# Reshaping a minibinder against a VapC family toxin

A tyrosine, with its flat aromatic ring and polar hydroxyl tip, sits on a β-strand in the C-terminal part of this target, a type II toxin-antitoxin system VapC family toxin from Rhizobiaceae. The sequence used may represent just one domain of the protein.

Target sequence: MFLLDTSVLSHAQYSRQHPAVGVWLDEQESVAIPFPALLEVQQGIAEVGTTQPDLAAELLTWLEGLLSMDHKYPEINPEVARVLATLYCCEPLRHLWYTNPVNTRKKKPGQDLFIAAVSIAHEIPIATLNNKDFALIDRYHRLPGAYNPAFSYWIVAPPATRQPYVESRLKVA

The binder was a 77-residue miniprotein with a helix and four strands.

Starting design: MEEEVLEAALAVLEEALRKLRDKLGADDFRFFFYYYRDDDDYFFLFLVFYDDDDDDDYVIFLVIRIDDDGNIKAFIN

Modelled complex:
Amino acid sequence: MFLLDTSVLSHAQYSRQHPAVGVWLDEQESVAIPFPALLEVQQGIAEVGTTQPDLAAELLTWLEGLLSMDHKYPEINPEVARVLATLYCCEPLRHLWYTNPVNTRKKKPGQDLFIAAVSIAHEIPIATLNNKDFALIDRYHRLPGAYNPAFSYWIVAPPATRQPYVESRLKVA
Amino acid sequence: MEEEVLEAALAVLEEALRKLRDKLGADDFRFFFYYYRDDDDYFFLFLVFYDDDDDDDYVIFLVIRIDDDGNIKAFIN
Repeated sequence: MFLLDTSVLSHAQYSRQHPAVGVWLDEQESVAIPFPALLEVQQGIAEVGTTQPDLAAELLTWLEGLLSMDHKYPEINPEVARVLATLYCCEPLRHLWYTNPVNTRKKKPGQDLFIAAVSIAHEIPIATLNNKDFALIDRYHRLPGAYNPAFSYWIVAPPATRQPYVESRLKVA
Repeated sequence: MEEEVLEAALAVLEEALRKLRDKLGADDFRFFFYYYRDDDDYFFLFLVFYDDDDDDDYVIFLVIRIDDDGNIKAFIN
């Protein structure tokens, strides 16, 4: 069973770039949908609603249909809070949740650390299209796994099946 | 793991970084990797950093799939 991040959850409505994600989702008996991914989807719908209210209503109808299905919604419990606090205090990961107010062109802070905290606390591997951020998180706090269903590979394999990280340097001429 | 497979993955990494060298303004890279097998395929996963600013913690993610026939497919973020 996989915990969906926002990128994979969004593909449940539209198969925009990666039809394989929709096929993969249909093959899953059930999935876990974390609060922070739902928050990002709802935030996107609310933003669309400010300029395109008919489209926002259509998106809400889709979301209600999704939420009526028998999926899992992992609890936001004290362990999730403890793990998330640990991740927030990790300086190399700060840019994933902290937005510099001077640079207004930066994207809104993502929910990747919150999604990772749910994954770690509940021991559920993540399905995501966001390779870089979850690989980086795993380096500082091991994930139960992170899988990219668009291309059928593990960004981070489950601990039982992966080799230790090897650190090295490469100077190119 | 066969030394030949690892050498092939590292050669792909080196060539990718060589092509990016001028754009990044860097020629010395620190990286972390691991690999796993799925079926008969090797998957090598590289998280690559370059020294441009002490506060930057990541630059490039590269996945290299090598099948049992030796065909190579690379995915770059």

All structures and binding changes described here are a computational model's predictions, not experimental observations. Each mutant was made from the best design so far and compared with it. The starting design could not be placed on the target with confidence, so it offered no reliable contacts to reason from.

## 1. L13F/D57E

The first mutant enlarged L13, in the binder's helix, to phenylalanine and lengthened the acidic loop residue D57 by one methylene. Neither had a known partner on the target.

The pair was predicted to impair binding and was dropped. The mutant's placement was also uncertain, so contacts could not explain the result, and neither change could be blamed individually.

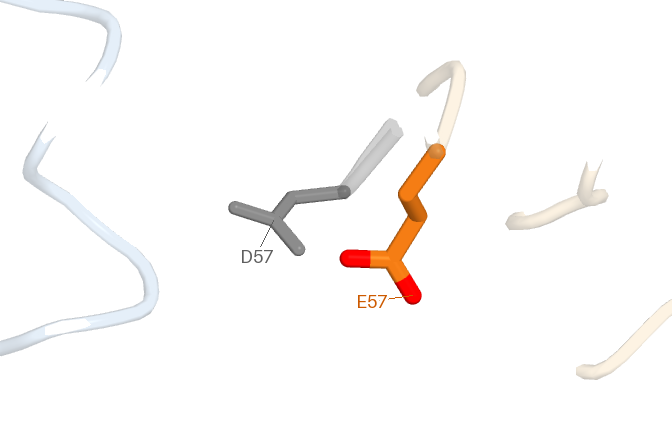
The D57E change, with the old binder superimposed on the new pose and no target residue near enough to draw; in the close-ups, old side chains are gray, new ones orange and target residues blue. Here and below, any dashes link polar atoms that lie close in one sampled model; only those that persist from model to model count as bonds in the text.

## 2. M1P

The binder's N-terminal methionine, which had no established contact, became a rigid proline.

The mutant scored about level with the starting design and was not kept. It still lacked a dependable binding mode. Chain ends are often mobile, which may be why the change mattered so little.

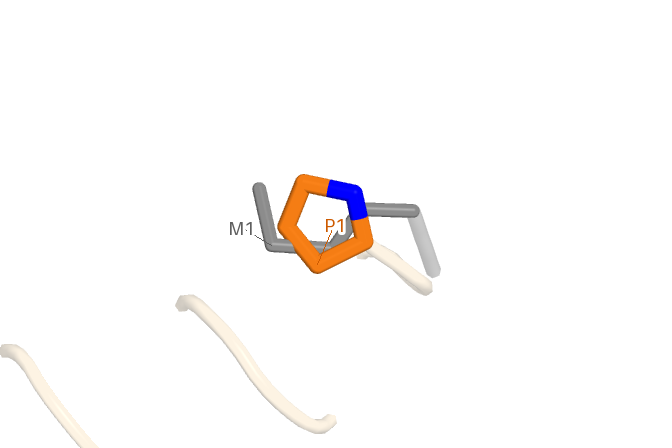
The M1P change, with no target residue close enough to be shown.

## 3. Y35P

Proline replaced Y35 in the binder's first strand, where no interaction with the target could yet be assigned.

The modelled interaction got weaker, and tyrosine stayed. The complex remained too uncertain to interpret. In general, proline suits strands poorly because it has no backbone NH to donate a hydrogen bond, and it also removed the aromatic ring here.

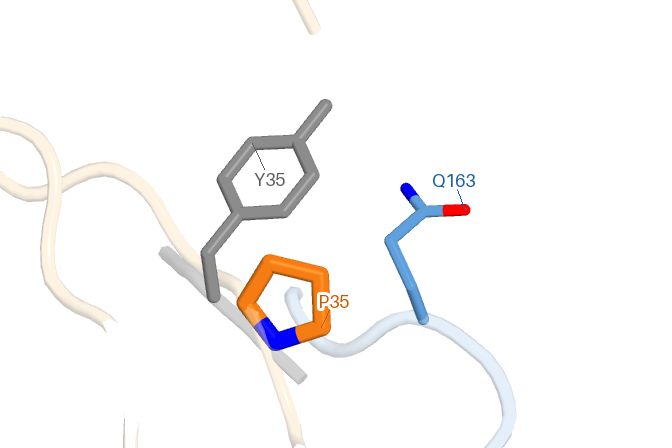
The Y35P change, shown with target residue Q163.

## 4. R18I

R18, a long, positively charged residue in the binder's helix with no known partner, was exchanged for a branched, hydrophobic isoleucine.

Predicted binding was essentially unchanged, and the starting design was retained. The mutant did not settle into a trustworthy position either, so it revealed little about the chemistry this position preferred.

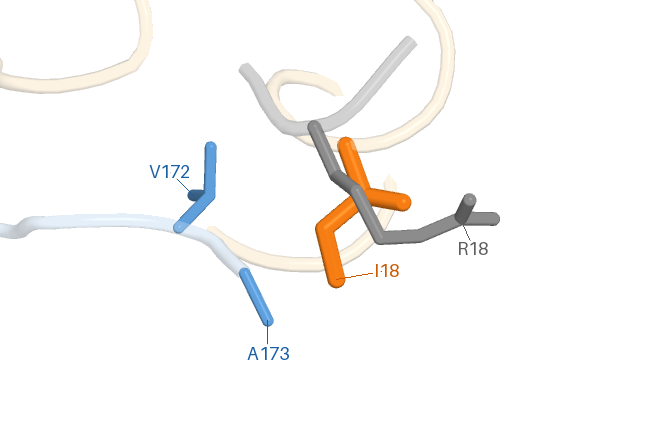
The R18I change, shown with target residues V172 and A173.

## 5. F29N

In the binder's first strand, F29 gave way to a smaller, polar asparagine. What the phenylalanine touched was unknown.

This mutant was inferior by the score and was discarded. It provided no reliable contacts to explain why. Asparagine is a poorer strand former than phenylalanine and offers less hydrophobic surface, either of which might have mattered.

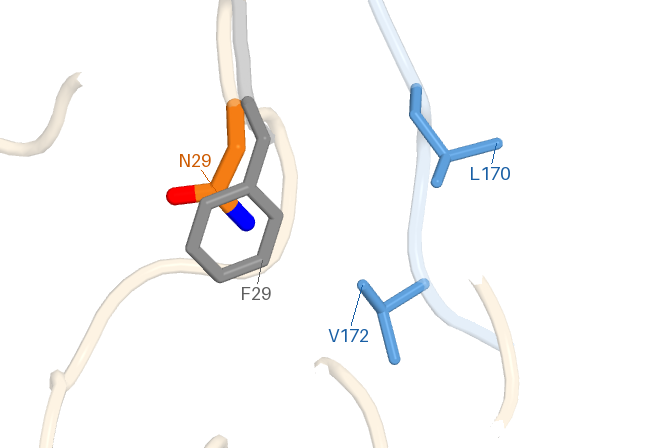
The F29N change, shown with target residues L170 and V172.

## 6. L13F/F31R

The helix change L13F returned, this time with arginine replacing F31 in the binder's first strand. Neither original residue had a defined target contact.

The combination scored below the starting design and was set aside, with its placement still unresolved. Both mutants containing L13F had fared worse, but each carried a second change, so the effect of L13F itself remained unknown.

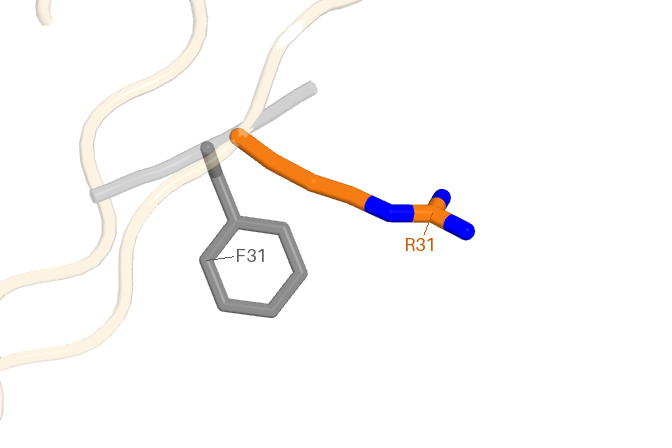
The F31R change, with the old binder superimposed on the new pose and no target residue within drawing range.

## 7. V63M

V63, in the binder's third strand, became methionine, a longer and more flexible hydrophobic residue. The valine had no identifiable partner.

The change was predicted to improve binding, and this mutant became the best design so far. The binder now had a credible position on the target, with M63 resting against the target's strand tyrosine, Y153. Methionine probably reached an aromatic surface that the short valine could not, and its sulfur-containing side chain is well suited to lying against a ring.

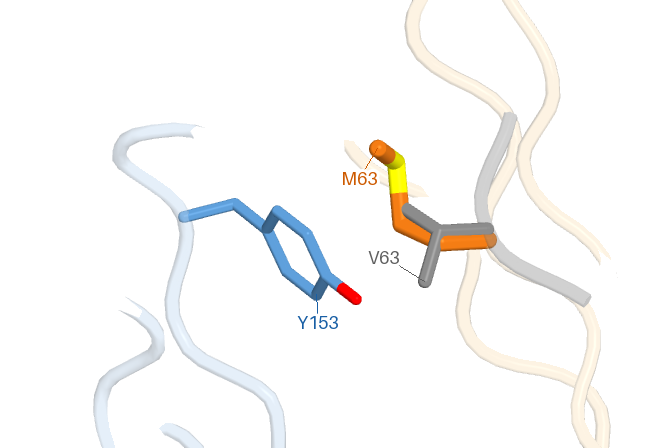
The V63M change, shown with target residue Y153.

## 8. F75H

With M63 in place, F75 in the binder's fourth strand was changed to histidine. The phenylalanine had been lying against the target's F151.

The modelled interaction got stronger, and H75 was carried forward alongside M63. Histidine preserved the contact with F151, and it also touched Y153 and formed a hydrogen bond to it. Elsewhere, the binder's R30 stopped packing against the target's R169. The likely advantage was that histidine kept a flat ring while adding polar nitrogens, a good match for a patch offering both aromatic surface and a hydroxyl.

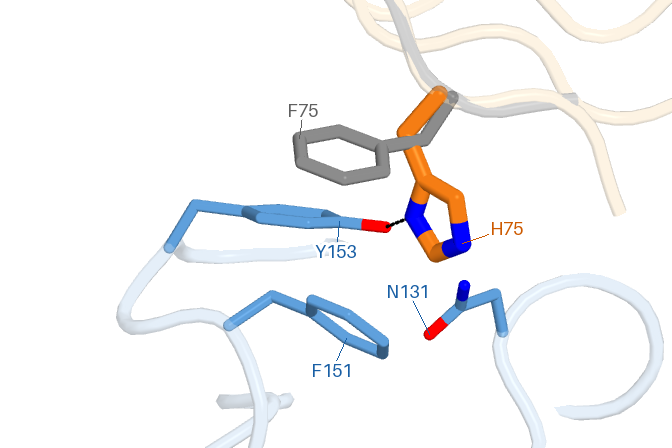
The F75H change, shown with target residues N131, F151 and Y153.

## 9. Y35I

The binder's Y35, now seen to lean on the target's Q163, was replaced by isoleucine.

The mutant scored below the best design so far and was not adopted. I35 only grazed Q163. Contacts also shifted further along the interface: the binder's L17 met the target's L170 and V172, and its R18 met V172, while its E14 and F31 lost touch with L170. Isoleucine forms strands readily, so the poor results with both proline and isoleucine suggested that the broad tyrosine side chain itself was useful.

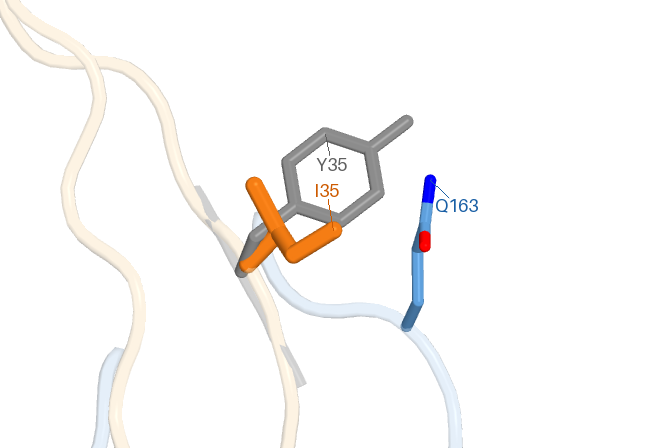
The Y35I change, shown with target residue Q163.

## 10. R21Y

R21 in the binder's helix lay along the target's V172 and hydrogen-bonded to the backbone of A173, the last residue of the target sequence. It was changed to tyrosine.

Binding was predicted to suffer, so arginine was retained. Y21 made only marginal contact with V172 and lost the hydrogen bond, and the binder's L45 came away from the target's Y153. A stiff ring apparently could not substitute for a flexible chain ending in hydrogen-bond donors.

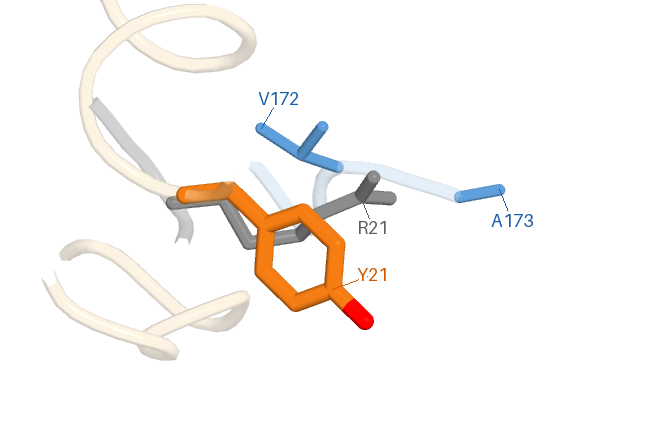
The R21Y change, shown with target residues V172 and A173.

## 11. R21W

The same binder arginine, with its links to the target's V172 and A173, was next replaced by the still larger tryptophan.

This mutant was far inferior by the score and was rejected. It could no longer be positioned confidently, leaving no new contacts to inspect. Both aromatic replacements were consistent with a need for arginine's reach and polar tip, and tryptophan's bulk may have added to the problem.

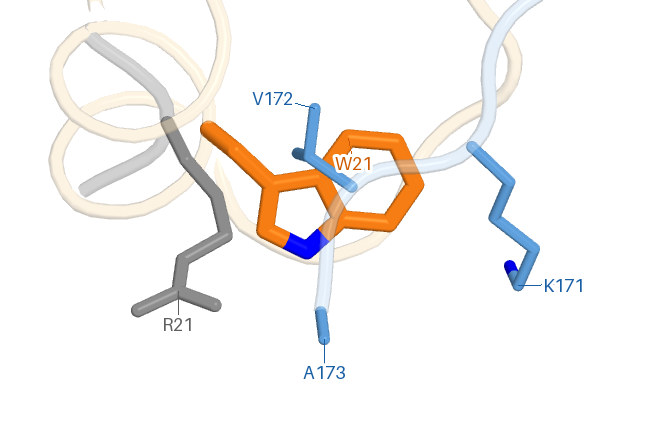
The R21W change, with the mutant superimposed on the earlier design's pose and target residues K171, V172 and A173 shown.

## 12. D28Y

D28, at the start of the binder's first strand, formed a salt bridge with the target's R169. Changing it to tyrosine removed the negative charge.

The modelled interaction weakened, and the change was left behind. Y28 instead packed against the target's K171 and hydrogen-bonded to it. The binder's D51 picked up a salt bridge with R169, and its L17 and R18 touched the target's V172. These new contacts evidently did not compensate, suggesting that an acid at position 28 suited this basic stretch of the target better.

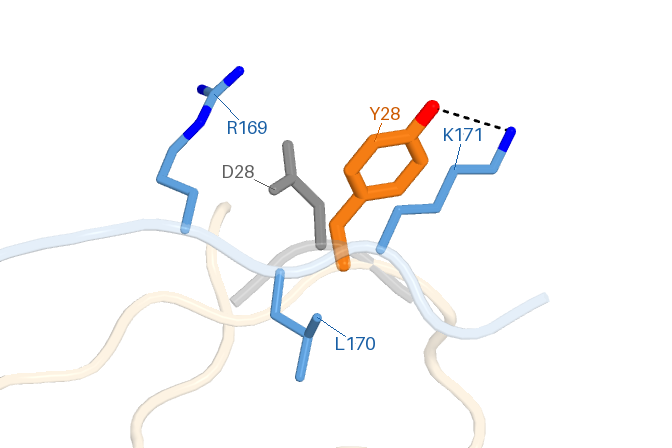
The D28Y change, shown with target residues R169, L170 and K171.

## 13. F31T/M63V

This mutant put threonine at binder position 31 and returned position 63 to valine. F31 had formed a backbone-to-backbone hydrogen bond with the target's S168 and packed against S168, R169 and L170, while M63 had rested on Y153.

The pair was predicted to impair binding severely and was discarded. No dependable binding mode remained. Undoing V63M was a plausible cause, given its earlier effect, but threonine also removed a broad packing surface, and their shares could not be separated.

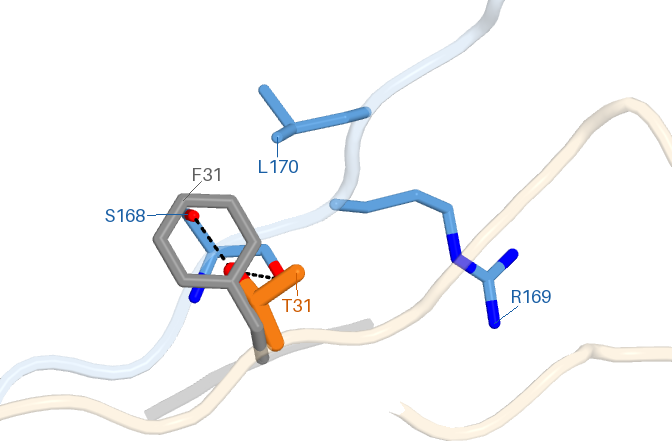
The F31T change, shown with target residues S168, R169 and L170.

## 14. V59M/M63V

Here methionine and valine traded places within the binder's third strand. V59 had touched the target's K132, and M63 its Y153.

The mutant scored far below the best design so far, which was kept. Its placement was again uncertain. A methionine at 59 evidently could not stand in for the one at 63. The reversion shared with the previous mutant pointed to the importance of M63, although V59M might have done harm of its own.

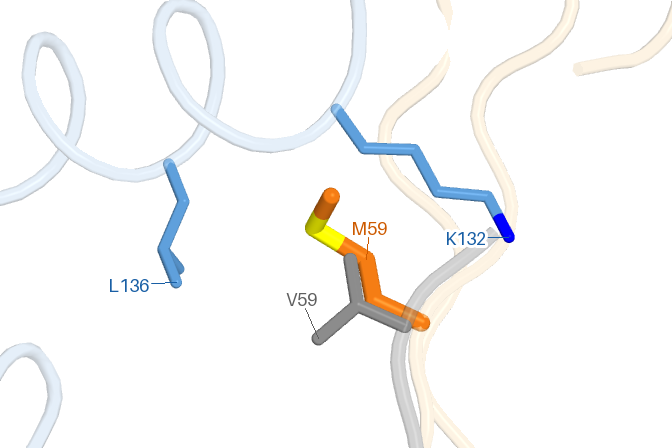
The V59M change, shown with target residues K132 and L136.

## 15. D57E/F61L

The loop change D57E was paired with leucine in place of F61, in the binder's third strand. D57 had no persistent target contact, whereas F61 spanned the target's N131, K132 and A135 in a helix and Y153 and I155 in a strand.

Predicted binding got weaker, and neither change was kept. E57 still had no steady partner. L61 held on to the helix residues but lost Y153 and I155. New contacts from the binder's L17, R18 and R30, to the target's L170, V172 and R169 respectively, did not make up the difference. Leucine was probably too small to bridge helix and strand, though it was never tested alone.

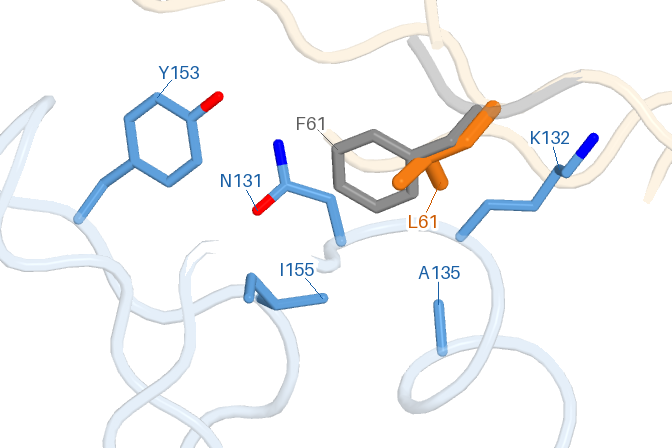
The F61L change, shown with target residues N131, K132, A135, Y153 and I155.

## 16. F32S/Y34S

Two aromatic residues in the binder's first strand became serines. F32 had packed against the target's R139 and E167. Y34 had hydrogen-bonded to the target backbone at I155, V156 and A157, and packed against V156, R162 and Y165.

The modelled interaction got much stronger, and both changes were kept. S32 formed hydrogen bonds with R139 and E167, while S34 bonded to the backbone of Q163 and touched Y165. The binder's L45 shifted from Y153 to Y165, and M63 gained I155, while L47 lost L136 and F61 lost Y153.

A hydroxyl plausibly suited the charged R139 and E167 better than a nonpolar ring, and smaller side chains may have let the binder seat more comfortably. Neither serine was tested alone, so the credit belonged to the pair.

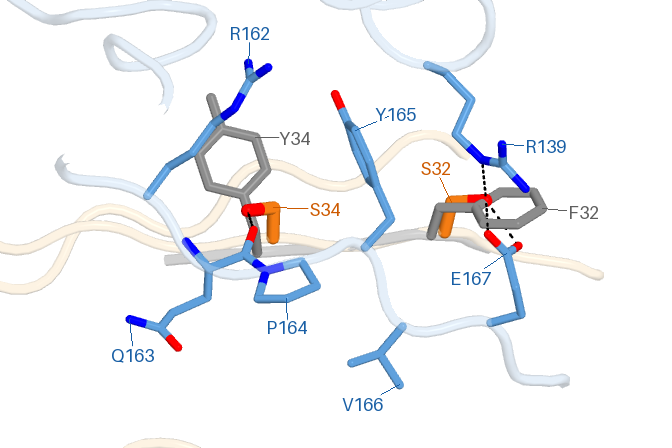
The F32S/Y34S changes, shown with target residues R139, R162, Q163, P164, Y165, V166 and E167.

## What the predictions favor

The best design overall carried F32S/Y34S/V63M/F75H. It scored far above the starting design and had a confidently predicted interface.

Final design: MEEEVLEAALAVLEEALRKLRDKLGADDFRFSFSYYRDDDDYFFLFLVFYDDDDDDDYVIFLMIRIDDDGNIKAHIN

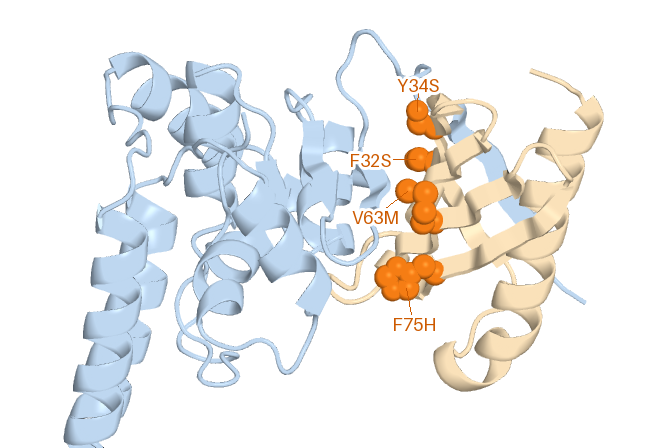
The whole final complex, with the target in pale blue, the binder in pale orange and side chains that differ from the start as orange spheres.

In the final model, the binder's first strand ran alongside the target's C-terminal segment. Binder residues F29, F31, F33 and Y35 made backbone hydrogen bonds to the target's L170, S168, V166 and Q163, respectively. The predictions favored keeping the aromatic residues at 29 and 35, and tentatively at 31, while placing small polar residues together at 32 and 34, near the target's R139, E167 and Y165.

Around the target's Y153, they favored a long, flexible hydrophobic residue at binder position 63 and a ring able to hydrogen-bond at 75. Phenylalanine appeared preferable at 61, against the target's helix and I155. The binder's Y36, F43, L45, L47 and F49 added further packing but were never varied.

At the target's tail, the predictions favored arginine at binder position 21, reaching A173, and an acid at 28, facing R169. The binder's D27 paired similarly with the target's K171. The changes to avoid were aromatic rings at 21 or 28, proline or isoleucine at 35, asparagine at 29 and, most likely, a return to valine at 63.